# Minibinder substitutions against a MADF domain-containing protein

The target is a MADF domain-containing protein from Pleocyemata.

Target sequence: MSDTCAVKDKEREVMVDFNNIYRNHVALWKVKSKEYSNRNLRNKGIDELHGKLQELDPHCTQDDVMKKINSLRSSFRRELRKHESSKKSGNSTDDIYTPTLWYFEDMMFICDQELPRESTSNMESVNEEVSCKDLPKTG

Starting binder sequence: SLADAQFDLRNAIHQHADRMQDLKDQISEIRNGPNAGPMRKRAEYLIRMLGITAAKKREAEEQLAALN

Predicted starting complex, target first:
């Protein structure tokens, strides 16, 4: 019996809780909300996530929490793009890429807040997605 | 306040890092995917945006360092 399997199960259980805490703290992900710029709400969310992540790494810092969040979002976006790209190729449903990321469904709340309107409003003009519509301009 | 400024800068640094990773991933997907040739101009645009975002992140890091 490999300790690797038990370690993976514990890691996943902790990360399920981590993702649930993250989702409940809108100040950490809902960019256009007033909560997003509220330092007290963000600090509270980061503190709770830090406590949960310490179950896997007792020496982790709050900076490590933010890096973990960025990593989870990055993996999610890659899987989402693979899924969406397979749909646009006109393939049959059997050819549509099914995300294999274990927390993919749990992270879908980010897509609803960050990306859906861009896809809807710019689907006809692919080059507009390449433009700075989603990017800050410095003039 | 000093603490507020530091918070805003740390938040900005993480936001820029997140955006940089997304840009890097998109560039890599184009280069490694079946559409590398047709999407070369999109990849070039994303590379420019990556450079701009990296400069903003570096600026925020320098400002944070100046505050301690």
């Amino acid at each position: 019996m490999s300790d690797t399997c038990a370690v993976k199960d514990k890691e996943r259980e902790v990360m399920v809780d981590f993702n649930n805490i993250y989702r409940n703290h809108v100040a950490l992900w809902k960019v256009k909300s007033k909560e997003y710029s509220n330092r007290n709400l963000r600090n509270k969310g980061i503190d709770e996530l830090h406590g949960k992540l310490q179950e896997l790494d007792p020496h982790c810092t709050q900076d490590d929490v933010m890096k973990k969040i960025n990593s989870l979002r990055s993996s999610f976006r890659r899987e989402l793009r693979k899924h969406e790209s397979s749909k646009k190729s006109g393939n049959s449903t059997d050819d549509i890429y099914t995300p294999t990321l274990w927390y993919f469904e749990d992270m879908m709340f980010i897509c609803d807040q960050e990306l859906p309107r861009e896809s809807t409003s710019n689907m006809e003009s692919v080059n507009e997605e390449v433009s700075c519509k989603d990017l800050p301009k410095t003039g | 306040s000093l603490a507020d400024a530091q918070f805003d800068l740390r938040n900005a640094i993480h936001q820029h890092a997140d955006r940089m990773q997304d840009l890097k991933d998109q560039i890599s997907e184009i280069r490694n995917g079946p559409n590398a040739g047709p999407m070369r101009k999109r990849a070039e645009y994303l590379i420019r945006m990556l450079g701009i975002t990296a400069a903003k992140k570096r600026e925020a890091e320098e400002q944070l360092a100046a505050l301690n």

All structures and binding outcomes described here are computed predictions, not measurements.

## Around target Arg77 and Arg81

Trial 1 applies p.Gln26Asp and p.Met49Tyr to the starting binder, the initial baseline, and predicted affinity is much lower. Binder Gln26, on helix 1, rests against target Arg81, while binder Met49, on helix 2, has no consistent partner. The variant cannot be placed reliably on the target. Aspartate complements arginine in charge but may be too short here, although either substitution could be responsible.

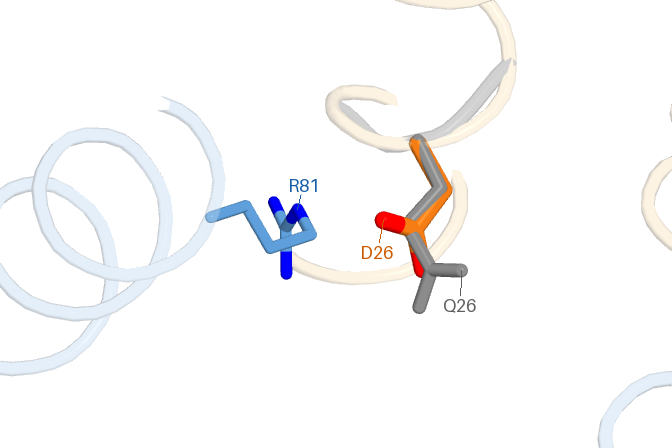
Binder p.Gln26Asp near target Arg81, with the variant overlaid on the earlier pose; in close-ups, old side chains are gray, new ones orange and target residues blue. Each close-up shows one of several predicted models, with close polar atoms joined by dashes; only those that persist from model to model count as bonds in the text.

In trial 2, p.Asp22Glu with p.Arg42Gln gives a large predicted loss. Binder Asp22, on helix 1, forms salt bridges with target Arg77 and Arg81; binder Arg42, on helix 2, makes no lasting contact. No dependable binding mode emerges. Glutamate keeps the charge but adds a methylene, which may misplace the carboxylate, though its effect is not isolated.

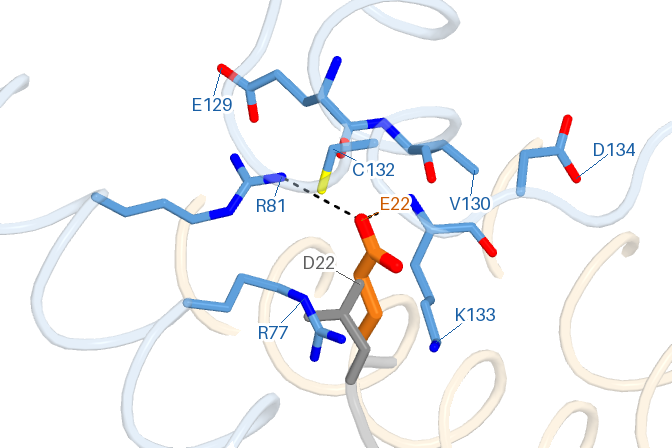
Binder p.Asp22Glu with nearby target residues, including Arg77 and Arg81.

## Target Arg39 and the two ends of helix 1

Trial 3 combines p.Phe7Lys and p.Glu29Ile, and predicted affinity is far lower. In the baseline, binder Phe7 lies against target Arg39, Arg42 and Asn43, and binder Glu29 pairs with target Arg81. The variant's pose is uncertain. Lysine would bring positive charge among arginines, and isoleucine cannot form a salt bridge, so both are plausible causes.

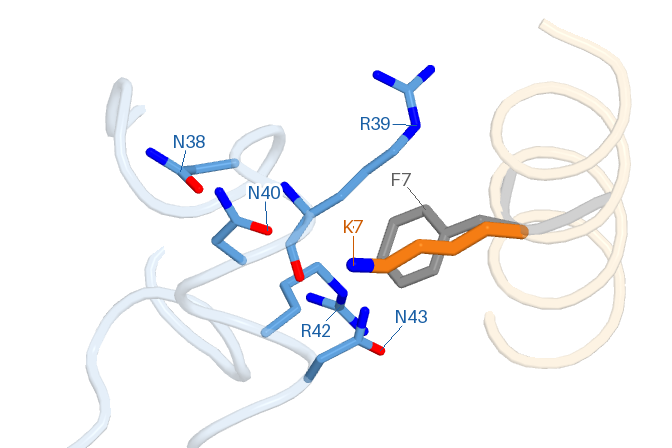
Binder p.Phe7Lys, overlaid on the earlier pose, near target Arg39, Arg42 and Asn43.

Trial 4 tests p.Asp4Val with p.Glu29Met, and the result is a large predicted loss. The original binder acids form salt bridges at opposite ends of helix 1, Asp4 with target Arg39 and Glu29 with target Arg81. Both become hydrophobic, which would deprive these arginines of polar partners, and no reliable complex is obtained.

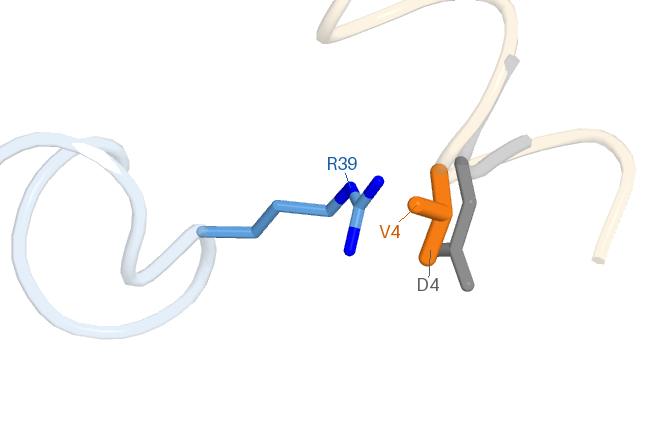
Binder p.Asp4Val, overlaid on the earlier pose, beside target Arg39.

With p.Asp4Met alone in trial 5, predicted affinity is much lower. Binder Asp4 both rests on target Arg39 and pairs with its charge, whereas the methionine variant has no well-defined pose. A hydrophobic side chain at this position is thus enough to upset the modelled complex, perhaps because it suits the charged guanidinium group poorly.

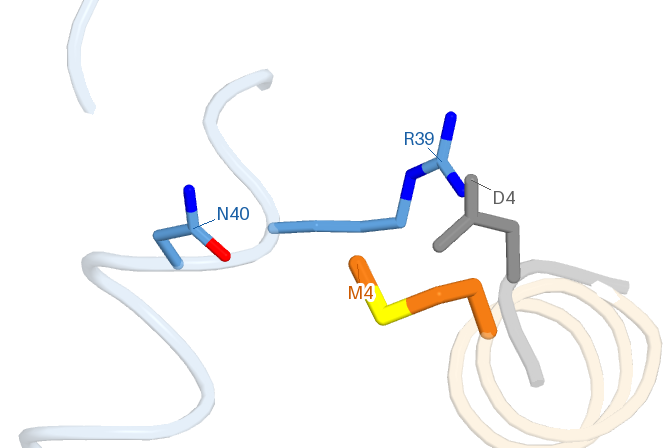
Binder p.Asp4Met near target Arg39 and Asn40.

## Along helix 1 and on helix 2

Trial 6 introduces p.Arg19Leu and p.Asp22Arg, for a large predicted loss. Binder Arg19 only grazes target Asp134, while binder Asp22 bridges target Arg77 and Arg81. The variant cannot be positioned with confidence. Reversing the charge between these arginines is the likelier cause, although the leucine may contribute.

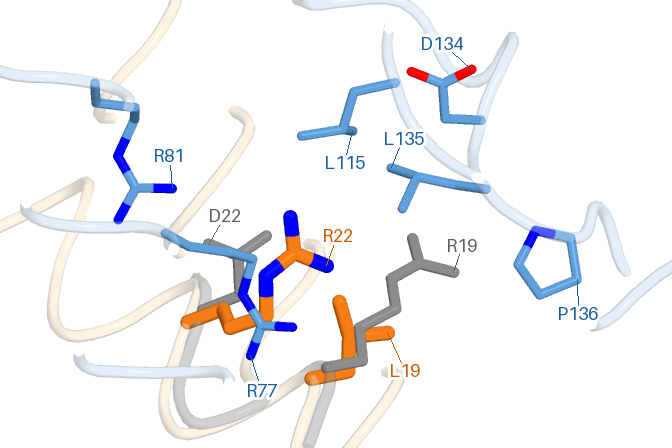
Binder p.Asp22Arg and p.Arg19Leu, overlaid on the earlier pose, with target residues including Arg77, Arg81 and Asp134.

For p.Phe7Ile with p.Tyr45Met in trial 7, predicted affinity is far lower. The binder moves, and its Ile7 keeps the contact with target Asn43 but loses those that phenylalanine makes with target Arg39 and Arg42. On helix 2, binder position 45 exchanges a faint contact with target Ser131 for one with Asn127. A smaller, branched side chain probably covers arginines less well than a flat ring, but the substitutions are not separated.

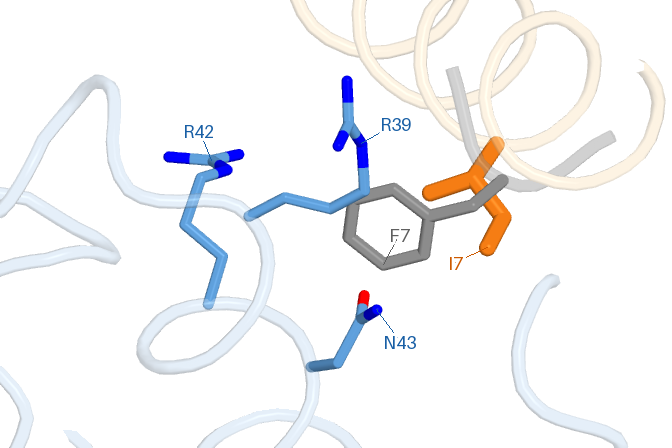
Binder p.Phe7Ile beside target Arg39, Arg42 and Asn43.

Trial 8 makes the single substitution p.Gln26Phe, which brings a large predicted loss. Binder Gln26 lies against target Arg81, and with phenylalanine the pose becomes unreliable. Aromatic rings can stack on arginine, but this site may need a more flexible, polar side chain.

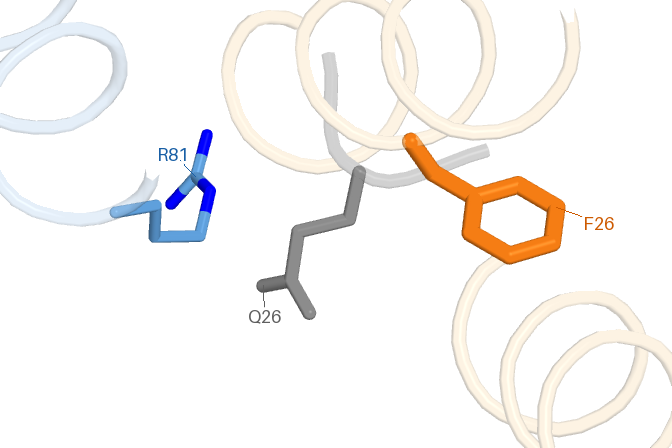
Binder p.Gln26Phe, overlaid on the earlier pose, beside target Arg81.

In trial 9, p.Arg19Leu is paired with p.Asp25Ala, and predicted affinity is much lower. Binder Asp25 hydrogen-bonds to target Ser74 and forms a salt bridge with target Arg78; alanine can do neither. No trustworthy pose results. Losing this carboxylate is a reasonable explanation, but the leucine at the peripheral binder position 19 is shared with trial 6 and cannot be excluded.

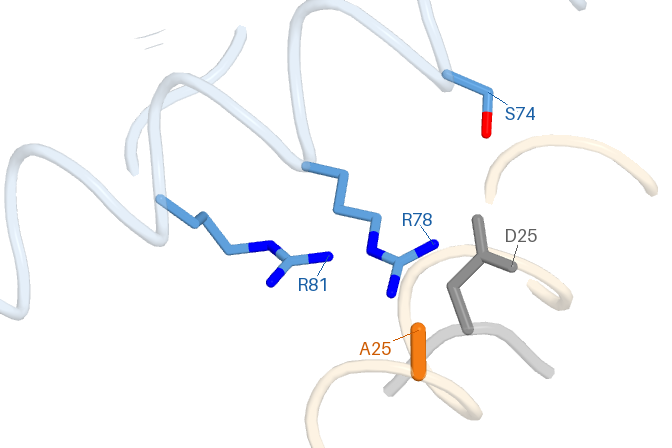
Binder p.Asp25Ala near target Ser74, Arg78 and Arg81.

A large predicted loss follows p.His14Met in trial 10. Binder His14, midway along helix 1, hydrogen-bonds to target Asp63, sits against target Met66 and Lys67, and makes a backbone-mediated hydrogen bond with target Asn70. The methionine variant has no dependable placement. Its side chain cannot donate a hydrogen bond and lacks the ring's shape, which suggests that hydrophobic bulk is insufficient here.

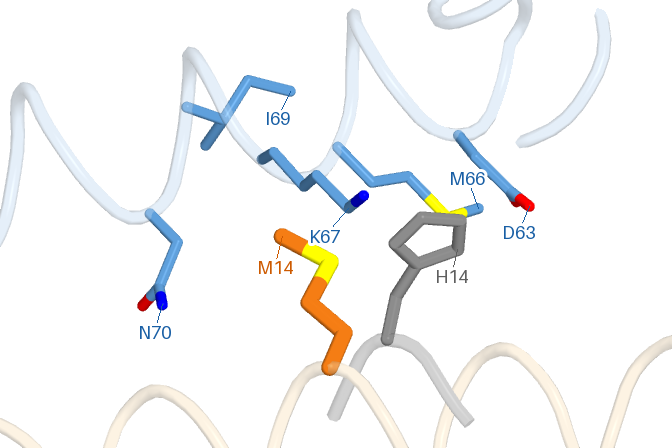
Binder p.His14Met among target Asp63, Met66, Lys67, Ile69 and Asn70.

Trial 11 combines p.Gln26Arg and p.Tyr45Arg, and predicted affinity is higher. The pose shifts, with binder Arg26 resting on target Arg81 as glutamine does. Binder Arg45 brushes target Val126 and Asn127, in place of the tyrosine's slight contact with target Ser131. These contacts do not explain the gain, and neither substitution can be credited alone. Both are carried forward as the new baseline.

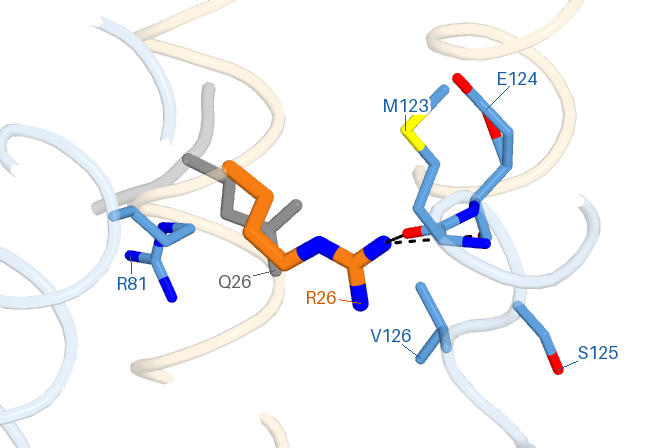
Binder p.Gln26Arg with target Arg81 and the stretch from Met123 to Val126.

## Around target Leu28, Ile46 and Met66

In trial 12, p.Asn11Trp gives a predicted gain. Binder Asn11, on helix 1, only skims target Arg42 and Met66 in the baseline, whereas tryptophan packs against both and reaches target Leu28 and Ile46. The large indole probably covers a hydrophobic patch that asparagine leaves exposed.

As the pose adjusts, binder Phe7 gives up target Arg39 and gains target Met66, and binder Asp8 settles against target Arg39. Binder Gln15 loses its hydrogen bond to target Tyr36, evidently at an acceptable cost. Trp11 joins Arg26 and Arg45 in the baseline.

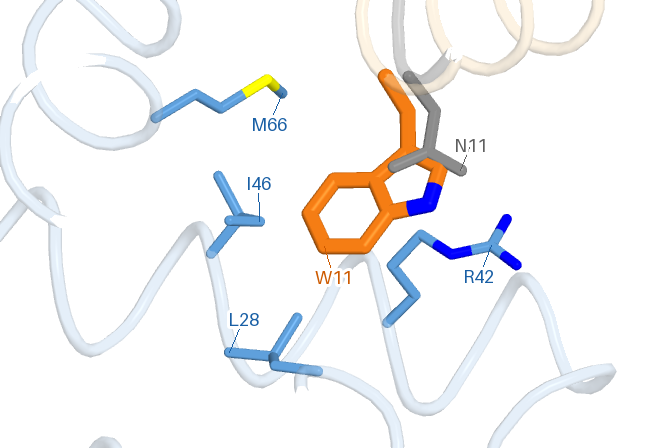
Binder p.Asn11Trp among target Leu28, Arg42, Ile46 and Met66.

## The binder's loop and helix 2

Trial 13 tests p.Pro38Arg, and predicted affinity is about the same. Binder position 38 lies in the loop between the helices and makes no steady target contact with either side chain, although the pose shifts. Added charge and backbone freedom appear to matter little here, and the baseline keeps proline.

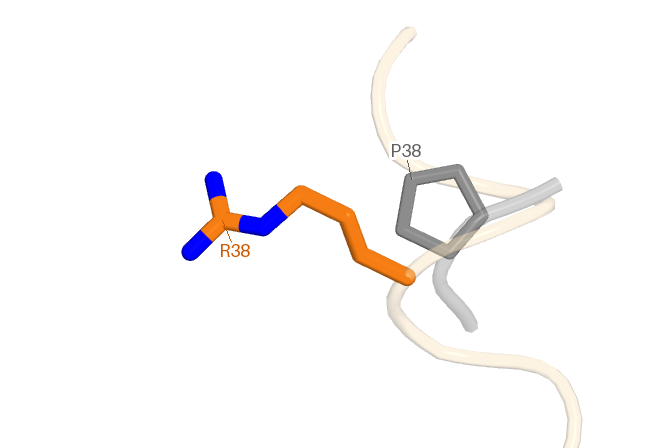
Binder p.Pro38Arg, with no target residue close enough to be drawn.

With p.Arg42Tyr in trial 14, there is no appreciable predicted change. Neither arginine nor tyrosine at this helix 2 position of the binder engages the target consistently, and the substitution is not retained. This tolerance hints that p.Asp22Glu was the costlier substitution in trial 2, though the residue at position 42 and the baseline differ.

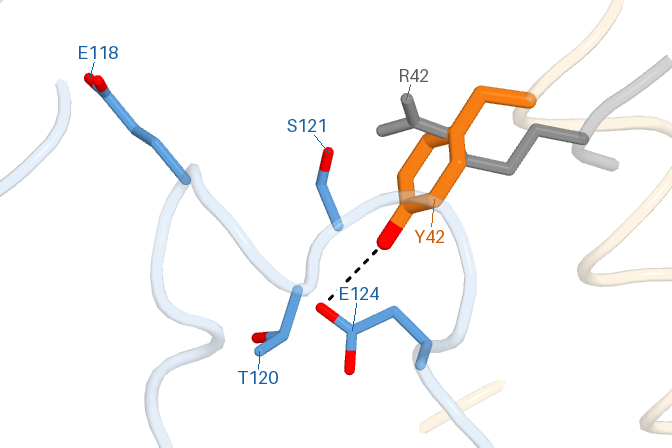
Binder p.Arg42Tyr with target Glu118, Thr120, Ser121 and Glu124.

## Helix 1 and the target's charged residues

Trial 15 introduces p.Asp18Pro and p.Asp22Asn, and predicted affinity is much lower. Binder Pro18 still touches target Asn70 and makes a backbone hydrogen bond with target Arg77, but the aspartate's salt bridges to target Arg73 and Arg77 disappear. Binder Asn22 stays against target Arg77 without the ionic pairing to it or to Arg81.

The pose shifts, and binder His14 gains a hydrogen bond to target Asn70. However, binder Asp4 and Asp8 no longer pack on target Arg39, nor binder Asp25 on target Arg78. Lost charge and a proline within the helix could both contribute.

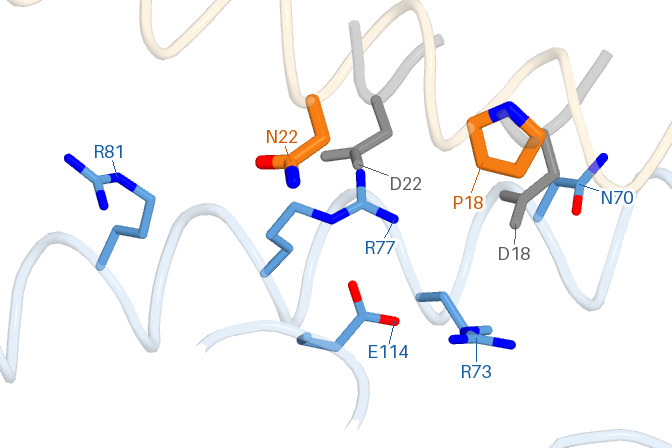
Binder p.Asp18Pro and p.Asp22Asn with target residues including Asn70, Arg73, Arg77 and Arg81.

In trial 16, p.Asp4Asn with the reversion p.Arg26Gln leaves predicted affinity essentially unchanged. Binder Asn4 remains against target Arg39 without the salt bridge, and binder Gln26 rests on target Arg81 as arginine does. Unless the effects cancel, neither charge is essential in this baseline, which is kept. Set beside the valine and methionine variants, this suggests that position 4 needs a small polar residue more than a charge, though Trp11 may also make the binder more tolerant.

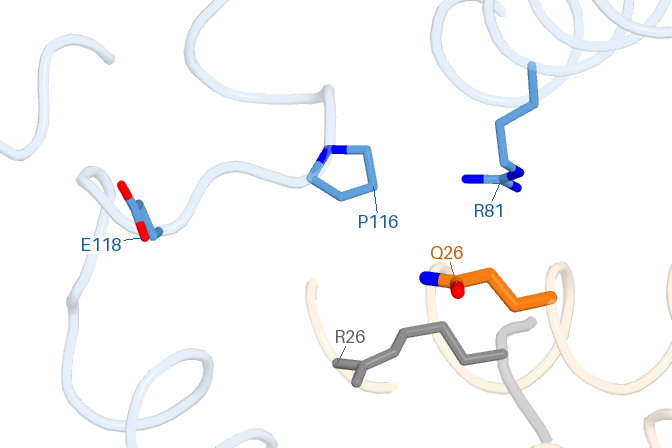
Binder p.Arg26Gln with target Arg81, Pro116 and Glu118.

Trial 17 pairs p.Arg10Tyr with p.Arg26Glu, for a predicted loss. Binder Tyr10 packs on target Asp63 and Met66, which the arginine hardly reaches, and hydrogen-bonds to the aspartate. Binder Glu26, despite its complementary charge, keeps only marginal contact with target Arg81. In the shifted pose, binder Asp8 loses its packing on target Arg39, and binder His14 its packing on target Asp63. The tyrosine's new contacts may come at its neighbours' expense, but either substitution could account for the result.

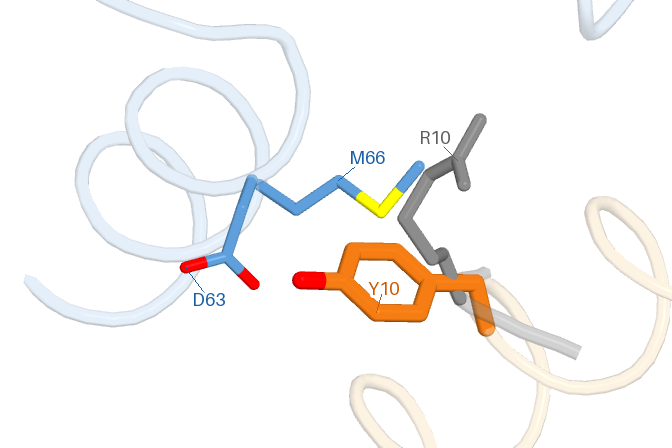
Binder p.Arg10Tyr beside target Asp63 and Met66.

For p.Asp8Arg in trial 18, predicted affinity is roughly level with the baseline. Binder Asp8 forms salt bridges with target Arg39 and Arg42; arginine keeps the packing on target Arg39 but puts like charges close together. The pose moves, breaking the salt bridge from binder Asp18 to target Arg73 and the packing of binder Arg26 on target Arg81. The contacts do not explain why this costs so little. The substitution is not carried forward.

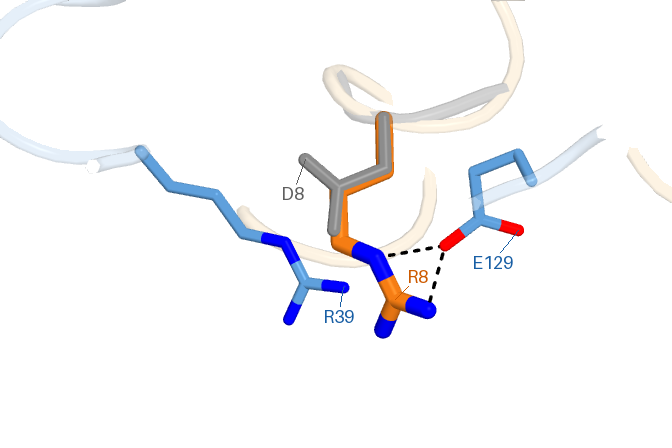
Binder p.Asp8Arg near target Arg39 and Glu129, with the old binder overlaid on the new pose.

## The interface as a whole

The best design overall is that of trial 12, carrying p.Asn11Trp, p.Gln26Arg and p.Tyr45Arg. Its predicted affinity is much higher than the starting binder's, and its interface is modelled with confidence.

Final binder sequence: SLADAQFDLRWAIHQHADRMQDLKDRISEIRNGPNAGPMRKRAERLIRMLGITAAKKREAEEQLAALN

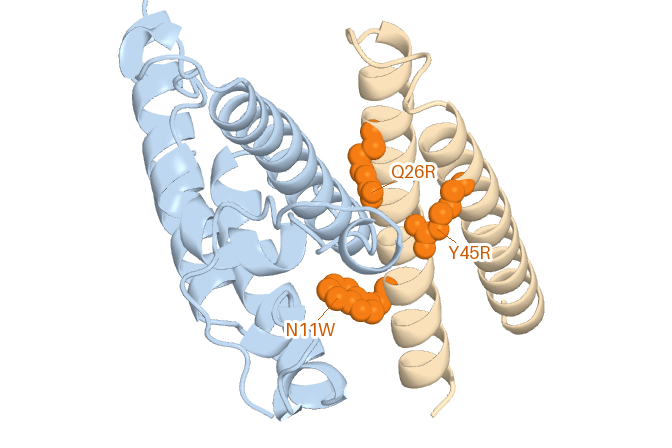
The final complex, with the target in pale blue, the binder in pale orange and side chains that differ from the start as orange spheres.

The predictions favor a binder whose helix 1 offers aromatic rings to the target's hydrophobic patch and acids to its arginines. Binder Trp11, the only substitution that gives a predicted gain in isolation, covers target Leu28, Arg42, Ile46 and Met66, with binder Phe7 packing alongside. Binder His14 adds a polar ring that hydrogen-bonds to target Asp63.

Farther along, binder Asp18, Asp22, Asp25 and Glu29 match the row of target Arg73, Arg77, Arg78 and Arg81. The predictions favor keeping these acids, although each is changed only alongside another substitution. Binder position 4 suits a small polar residue, and position 26 a flexible, polar, non-acidic one such as glutamine or arginine. Binder positions 8, 38 and 42 tolerate the replacements tried, and the contribution of Arg45 remains unresolved.

The predictions disfavor hydrophobic side chains at binder position 4, methionine at 14 and phenylalanine at 26. Paired substitutions also caution against replacing Phe7, placing proline in helix 1, or assuming that an extra acid near a target arginine will help.